Design review of a minibinder for an Acinetobacter helix-turn-helix protein

The surface under review spans two helices and a lysine-bearing loop of a helix-turn-helix domain-containing protein from Acinetobacter. The binder is a helical miniprotein of 91 residues. All structures and binding effects here come from computation, and none has been measured.

Target sequence: MGALKLRPEEKLQQLIDSGASLVSTNDAAKVLGYKPNTLRVWASRGCGDLTPVMTKKGARWRLTDLRNLVGA

Starting binder: MKKFLKKMKKKLKKIPKKKKKKLKKKIKEYKKTYEFMKNEINEVESLDEAKDMIDDMMSYYIEIAKEYGISTDDILKEKEELLEYAKKRLQ

Each step alters the current lead, initially the starting binder, and is judged against it. Changes always refer to binder residues.

Step 1. Val44Thr alters the loop between the binder's second and third helices, and Asp52Glu alters the third helix. The starting binder has no reliable placement, so neither old residue has known contacts. The variant ranks far better and becomes the current lead. Thr44 only grazes target Arg40, and Glu52 grazes target Lys35 and Asn37. Such faint contacts do not explain the gain, and neither change can be credited alone.

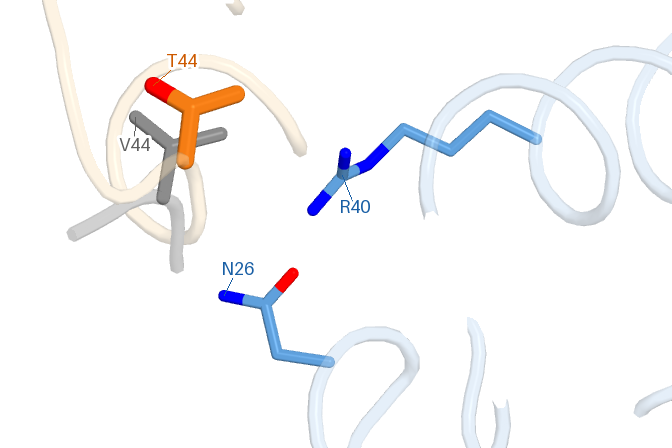
Val44Thr near target Asn26 and Arg40, with the old side chain gray, the new one orange and target residues blue. Only one of the repeated predictions is pictured each time, with dashes for its possible hydrogen bonds; the text goes by what most predictions agree on, which may be fewer bonds.

Step 2. Glu40Tyr, in the second helix, replaces an acid that forms a salt bridge with target Arg40, rests against target Gly58 and hydrogen-bonds to the backbone of target Ala59. Glu45His replaces a loop residue lying against target Asn26. Predicted affinity falls sharply, and the model can no longer place the binder. Losing two negative charges beside a basic surface is a plausible cause.

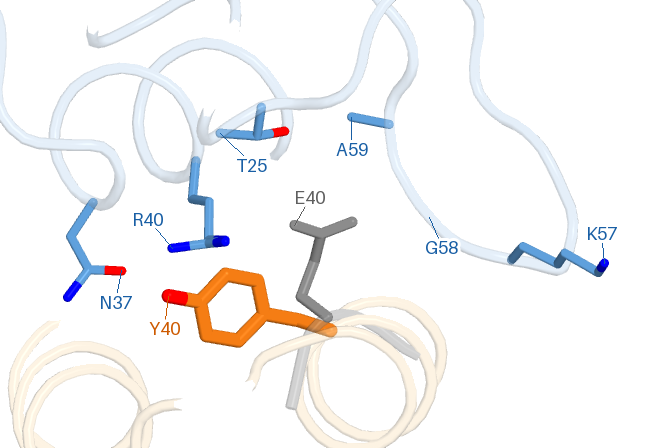
Glu40Tyr overlaid on the earlier pose, with target Arg40, Gly58 and Ala59.

Step 3. Phe36Asp replaces a second-helix ring that covers target Arg40, Ala43, Ser44 and Met54, while Glu52His alters a light contact with target Lys35 and Asn37. The pair ranks far worse, with no dependable pose. A small charged group is probably a poor cover for the methionine and alanine, though His52 may share the blame.

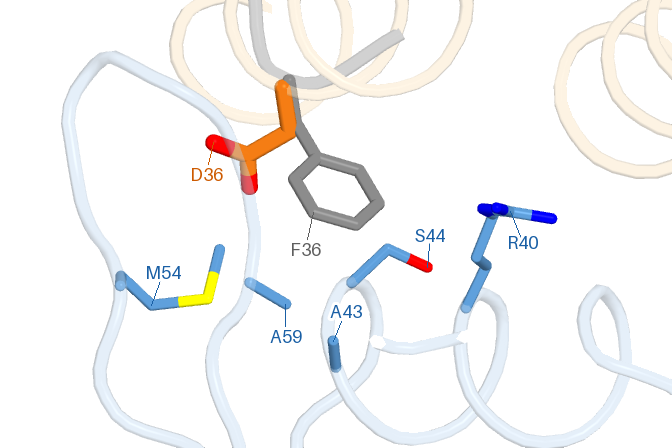
Phe36Asp overlaid on the earlier pose, with target Arg40, Ala43, Ser44 and Met54.

Step 4. Glu43Arg and Glu49Arg reverse two charges. Binder Glu43, in the second helix, pairs with target Arg60 and makes a backbone hydrogen bond with target Asn26. Binder Glu49, in the third, pairs with target Arg40 and contacts target Pro36 and Asn37. The changes are expected to hurt badly. No clear binding mode survives, likely because arginines now face arginines.

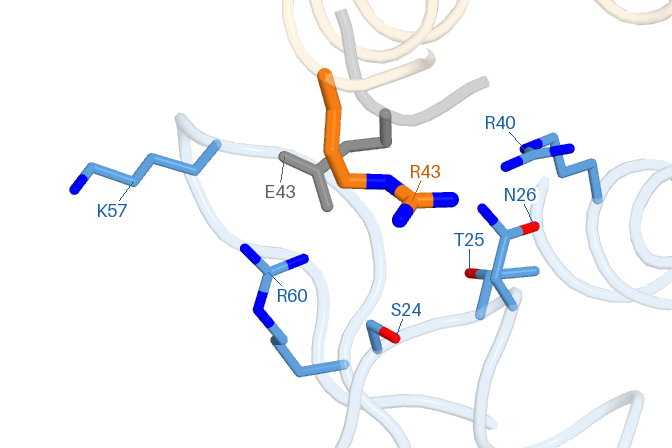
Glu43Arg overlaid on the earlier pose, with target Asn26, Arg40 and Arg60.

Step 5. Glu49His replaces that same partner of target Arg40, and Tyr60Gln replaces a third-helix ring lying against target Arg45. This variant ranks far worse and has no settled position. It gives up both a salt bridge and a flat face suited to an arginine, and either loss could matter.

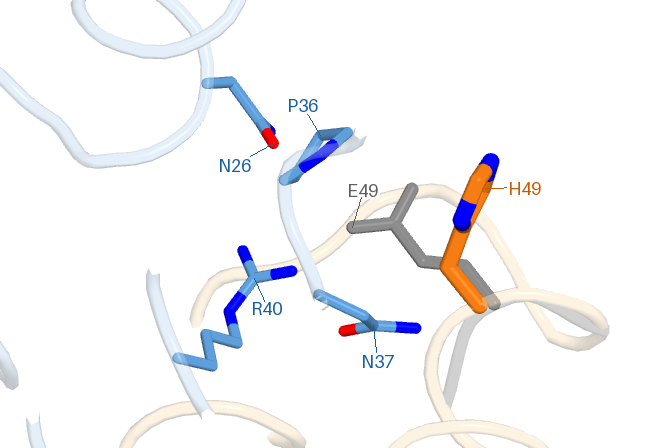
Glu49His overlaid on the earlier pose, with target Pro36, Asn37 and Arg40.

Step 6. Asn39Thr and Glu40Ser shorten neighbors in the second helix. Binder Asn39 hydrogen-bonds to the backbone of target Lys56, and binder Glu40 links target Arg40 to the loop backbone. Together they are predicted to impair binding severely, leaving the pose uncertain. Serine, like tyrosine earlier, lacks the charge for the salt bridge, although neither is tested alone.

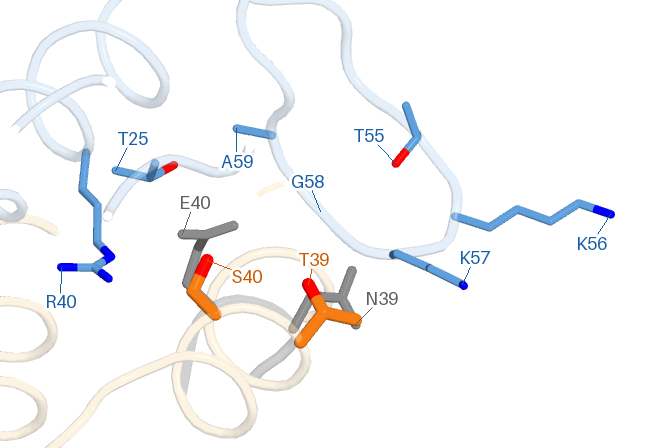
Glu40Ser and Asn39Thr, with target Arg40, Lys56, Gly58 and Ala59.

Step 7. Met57Leu alters a third-helix side chain nestled against target Arg40, Val41 and Ser44. Ala86Val alters a fourth-helix residue with no lasting target contact. Predicted affinity drops steeply, and the binder loses its placement. The contacts offer no clear explanation: leucine may fit poorly, or valine may disturb the binder's own fold.

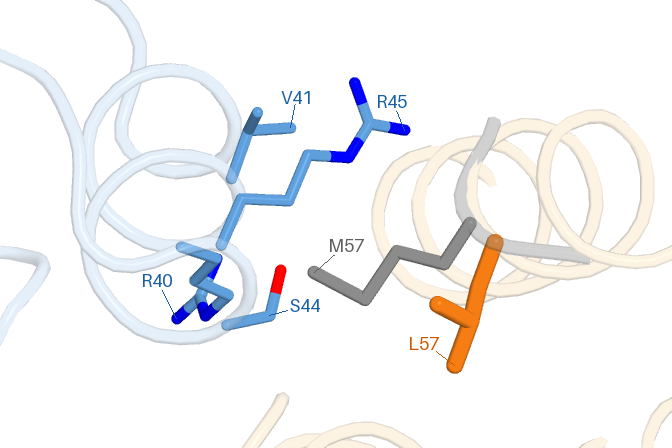
Met57Leu overlaid on the earlier pose, with target Arg40, Val41 and Ser44.

Step 8. Asn39Lys replaces the amide bonded to the backbone of target Lys56, and Met53Arg replaces a third-helix residue resting on target Arg40. The result ranks far worse, without a trustworthy pose. Both new positive charges would sit near basic target residues, so repulsion is a likely cause.

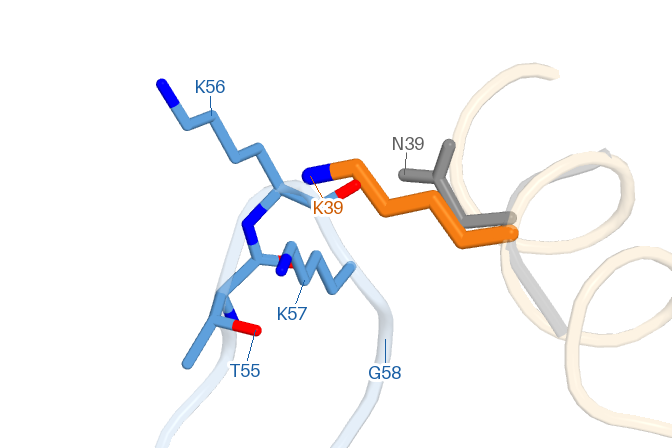
Asn39Lys overlaid on the earlier pose, with target Lys56 and Lys57.

Step 9. Glu45Lys alters the loop contact with target Asn26, and Glu52Leu alters the glancing contact with target Lys35 and Asn37. These are expected to hurt greatly, and no definite complex emerges. The old contacts are modest, so the cause may be the binder's shift toward positive charge.

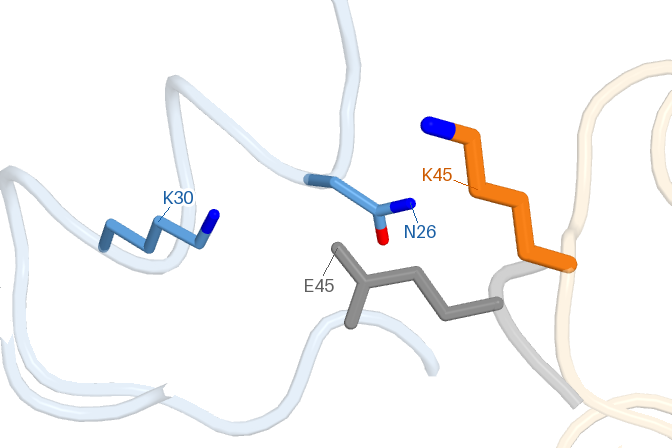
Glu45Lys overlaid on the earlier pose, with target Asn26 and Lys30.

Step 10. Met53Leu and Asp56Leu lie a turn apart in the third helix. Binder Met53 rests on target Arg40, while binder Asp56 scarcely reaches target Val41 and Arg45. The pair is predicted to improve binding and becomes the current lead. Leu53 contacts target Asn37 and Arg40, and Leu56 sits against target Val41, with a backbone hydrogen bond to target Arg45. Binder Lys32 and Thr33 gain hydrogen bonds to target Ala43 and Ser44, respectively, while binder Phe36 loses several contacts. Better nonpolar cover of the valine may outweigh the lost acid.

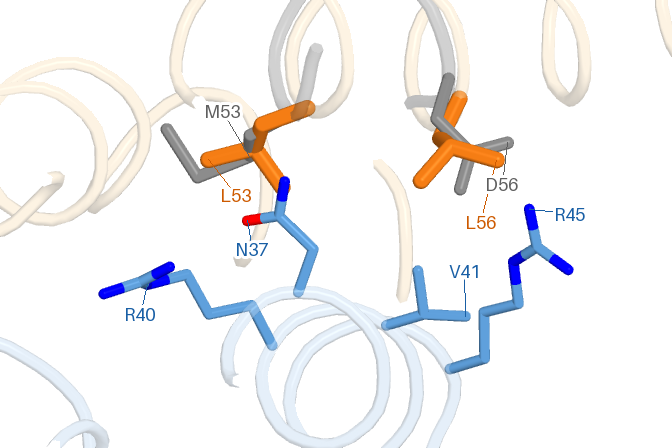
Asp56Leu and Met53Leu, with target Asn37, Arg40, Val41 and Arg45.

Step 11. Glu29Tyr and Thr33Gln enlarge two second-helix residues. Binder Glu29 leans on target Arg45, and binder Thr33 hydrogen-bonds to target Ser44. Predicted affinity falls. Tyr29 reaches target Arg45 and Gly46, but Gln33 touches the serine without bonding to it, and binder Lys32 loses its bond to target Ala43. The extra bulk may push short polar contacts apart.

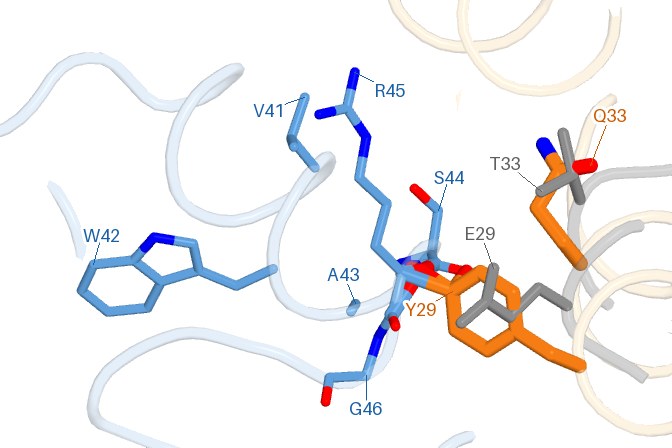
Glu29Tyr and Thr33Gln, with target Ala43, Ser44, Arg45 and Gly46.

Step 12. Glu29Asn shortens the residue beside target Arg45, and Lys38Arg alters a second-helix position with no consistent target contact. The ranking is essentially unchanged, so the current lead stays. Asn29 adds a hydrogen bond to the backbone of target Arg45, and binder Arg38 still finds no steady partner. The new bond may simply offset the lost charge.

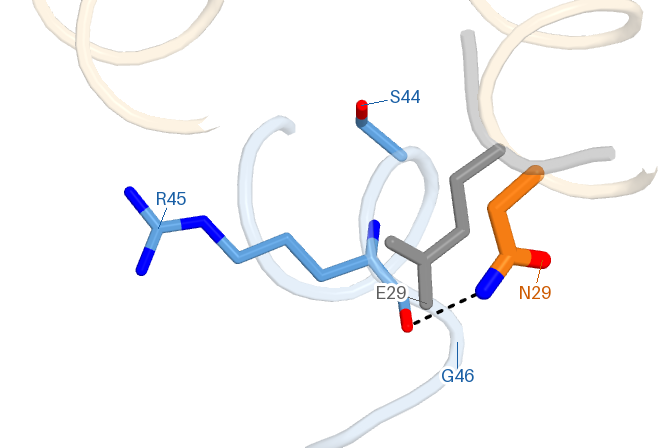
Glu29Asn, with target Ser44, Arg45 and Gly46.

Step 13. Glu43Lys replaces the salt-bridge partner of target Arg60, which also makes backbone hydrogen bonds with target Asn26 and Arg40. Leu53Asp replaces the leucine against target Asn37 and Arg40. The variant ranks far worse and cannot be placed reliably. Lysine probably repels target Arg60, as arginine would. Both charged replacements at binder position 53 occur in poor pairs, hinting that it needs nonpolar packing.

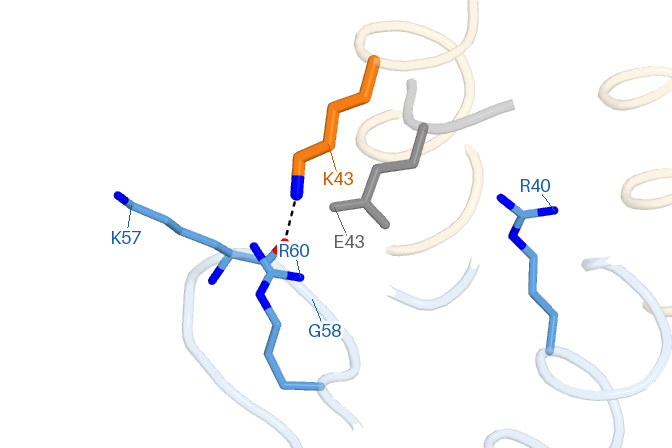
Glu43Lys overlaid on the earlier pose, with target Arg40 and Arg60.

Step 14. Glu49Gln neutralizes an acid paired with target Arg40, and Tyr60Glu puts an acid in place of the ring against target Arg45. The combination is predicted to impair binding, though the pose holds. Gln49 keeps the backbone bond with target Asn37 and hydrogen-bonds to target Arg40. Binder Glu60 forms a salt bridge with target Arg45, while binder Glu52 loses one with target Lys35. The new ion pair apparently cannot repay the lost ring and charge pairings.

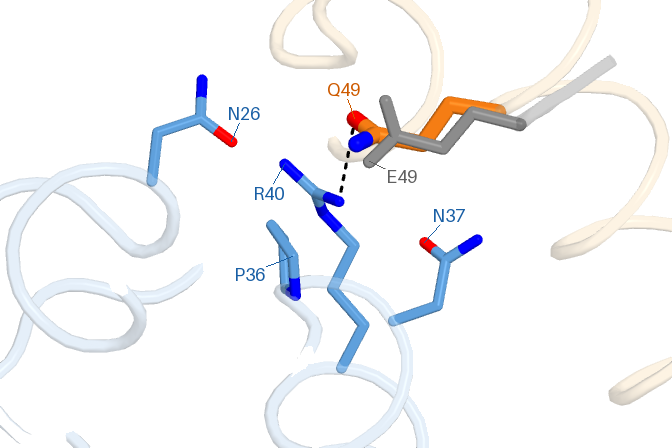
Glu49Gln, with target Pro36, Asn37 and Arg40.

Step 15. Glu29Asn again alters the contact with target Arg45, now alongside Met57Ile, where the methionine touches target Val41 and Ser44. This design ranks better and becomes the current lead. Asn29 bonds to the backbone of target Arg45, and Ile57 keeps the serine contact. Binder Tyr61 gains a hydrogen bond to the backbone of target Ser44, and binder Glu45 gains one to target Asn26. Given step 12, isoleucine may be the difference, perhaps by seating the helix more snugly, but it is never tested alone.

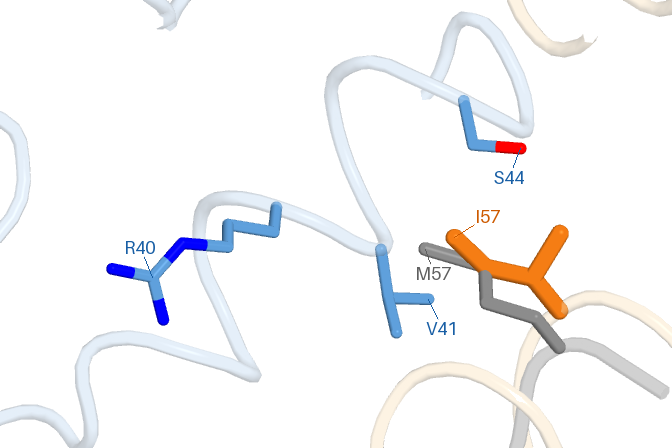
Met57Ile, with target Arg40, Val41 and Ser44.

Step 16. Asn29Lys replaces the amide bonded to the backbone of target Arg45, and Ile57Tyr enlarges the residue against target Ser44. Predicted affinity declines. Lys29 merely brushes target Ala43, Ser44 and Gly46. Tyr57 still touches the serine, but binder Thr33 and Tyr61 both lose their hydrogen bonds to it, which suggests crowding at this end of the target helix.

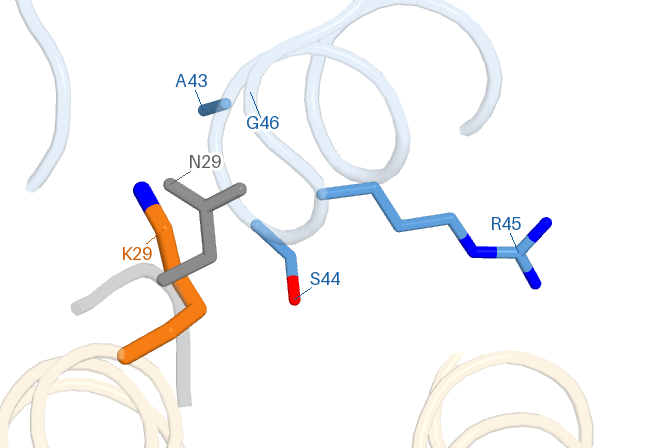
Asn29Lys, with target Ala43, Ser44, Arg45 and Gly46.

Step 17. Asn29Glu and Tyr60Lys alter two contacts with target Arg45, the backbone hydrogen bond and the ring packing. The pair is expected to hurt heavily, and the pose becomes unreliable. Earlier leads tolerate Glu29, so the likelier cause is Lys60, which removes the ring and sets a positive charge beside the arginine.

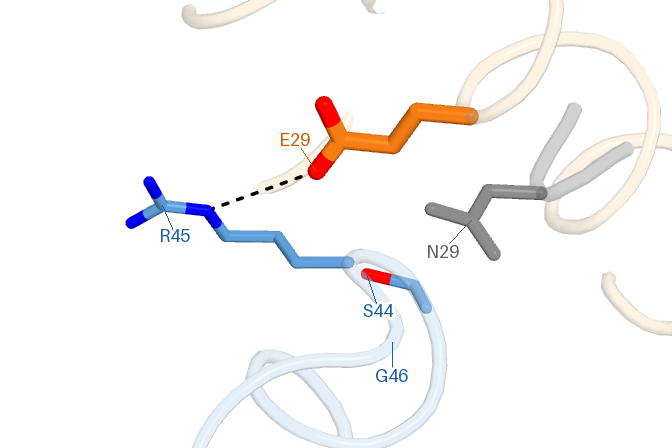
Asn29Glu, with target Ser44, Arg45 and Gly46.

The best design is the one from step 15, carrying Glu29Asn, Val44Thr, Asp52Glu, Met53Leu, Asp56Leu and Met57Ile. It ranks far better than the start, and its interface is predicted with confidence.

Final binder: MKKFLKKMKKKLKKIPKKKKKKLKKKIKNYKKTYEFMKNEINETESLDEAKELIDLIMSYYIEIAKEYGISTDDILKEKEELLEYAKKRLQ

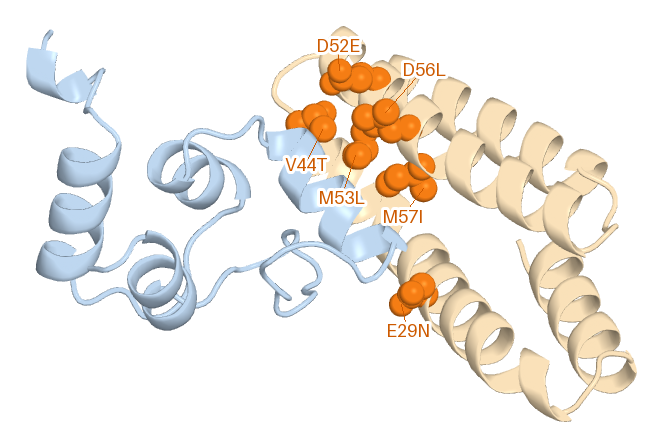
The final complex, with the target pale blue, the binder pale orange and side chains that differ from the start as orange spheres.

The predictions favor a binder that combines well-placed acids with compact nonpolar packing, though the paired changes make each single preference an inference. Binder Glu40 and Glu49 engage target Arg40, and binder Glu43 engages target Arg60. Binder Glu45 and Glu52 hydrogen-bond to target Asn26 and Asn37. Leucines at binder positions 53 and 56 and isoleucine at 57 cover the target helix from Asn37 to Ser44. Aromatic rings suit binder position 36, against target Met54, and position 60, against target Arg45. Near the end of that target helix, binder Asn29, Lys32, Thr33 and Tyr61 supply hydrogen bonds to the backbone. The predictions argue against new positive charge facing the target's arginines and lysines, charged replacements for the packing residues, and extra bulk around target Ser44.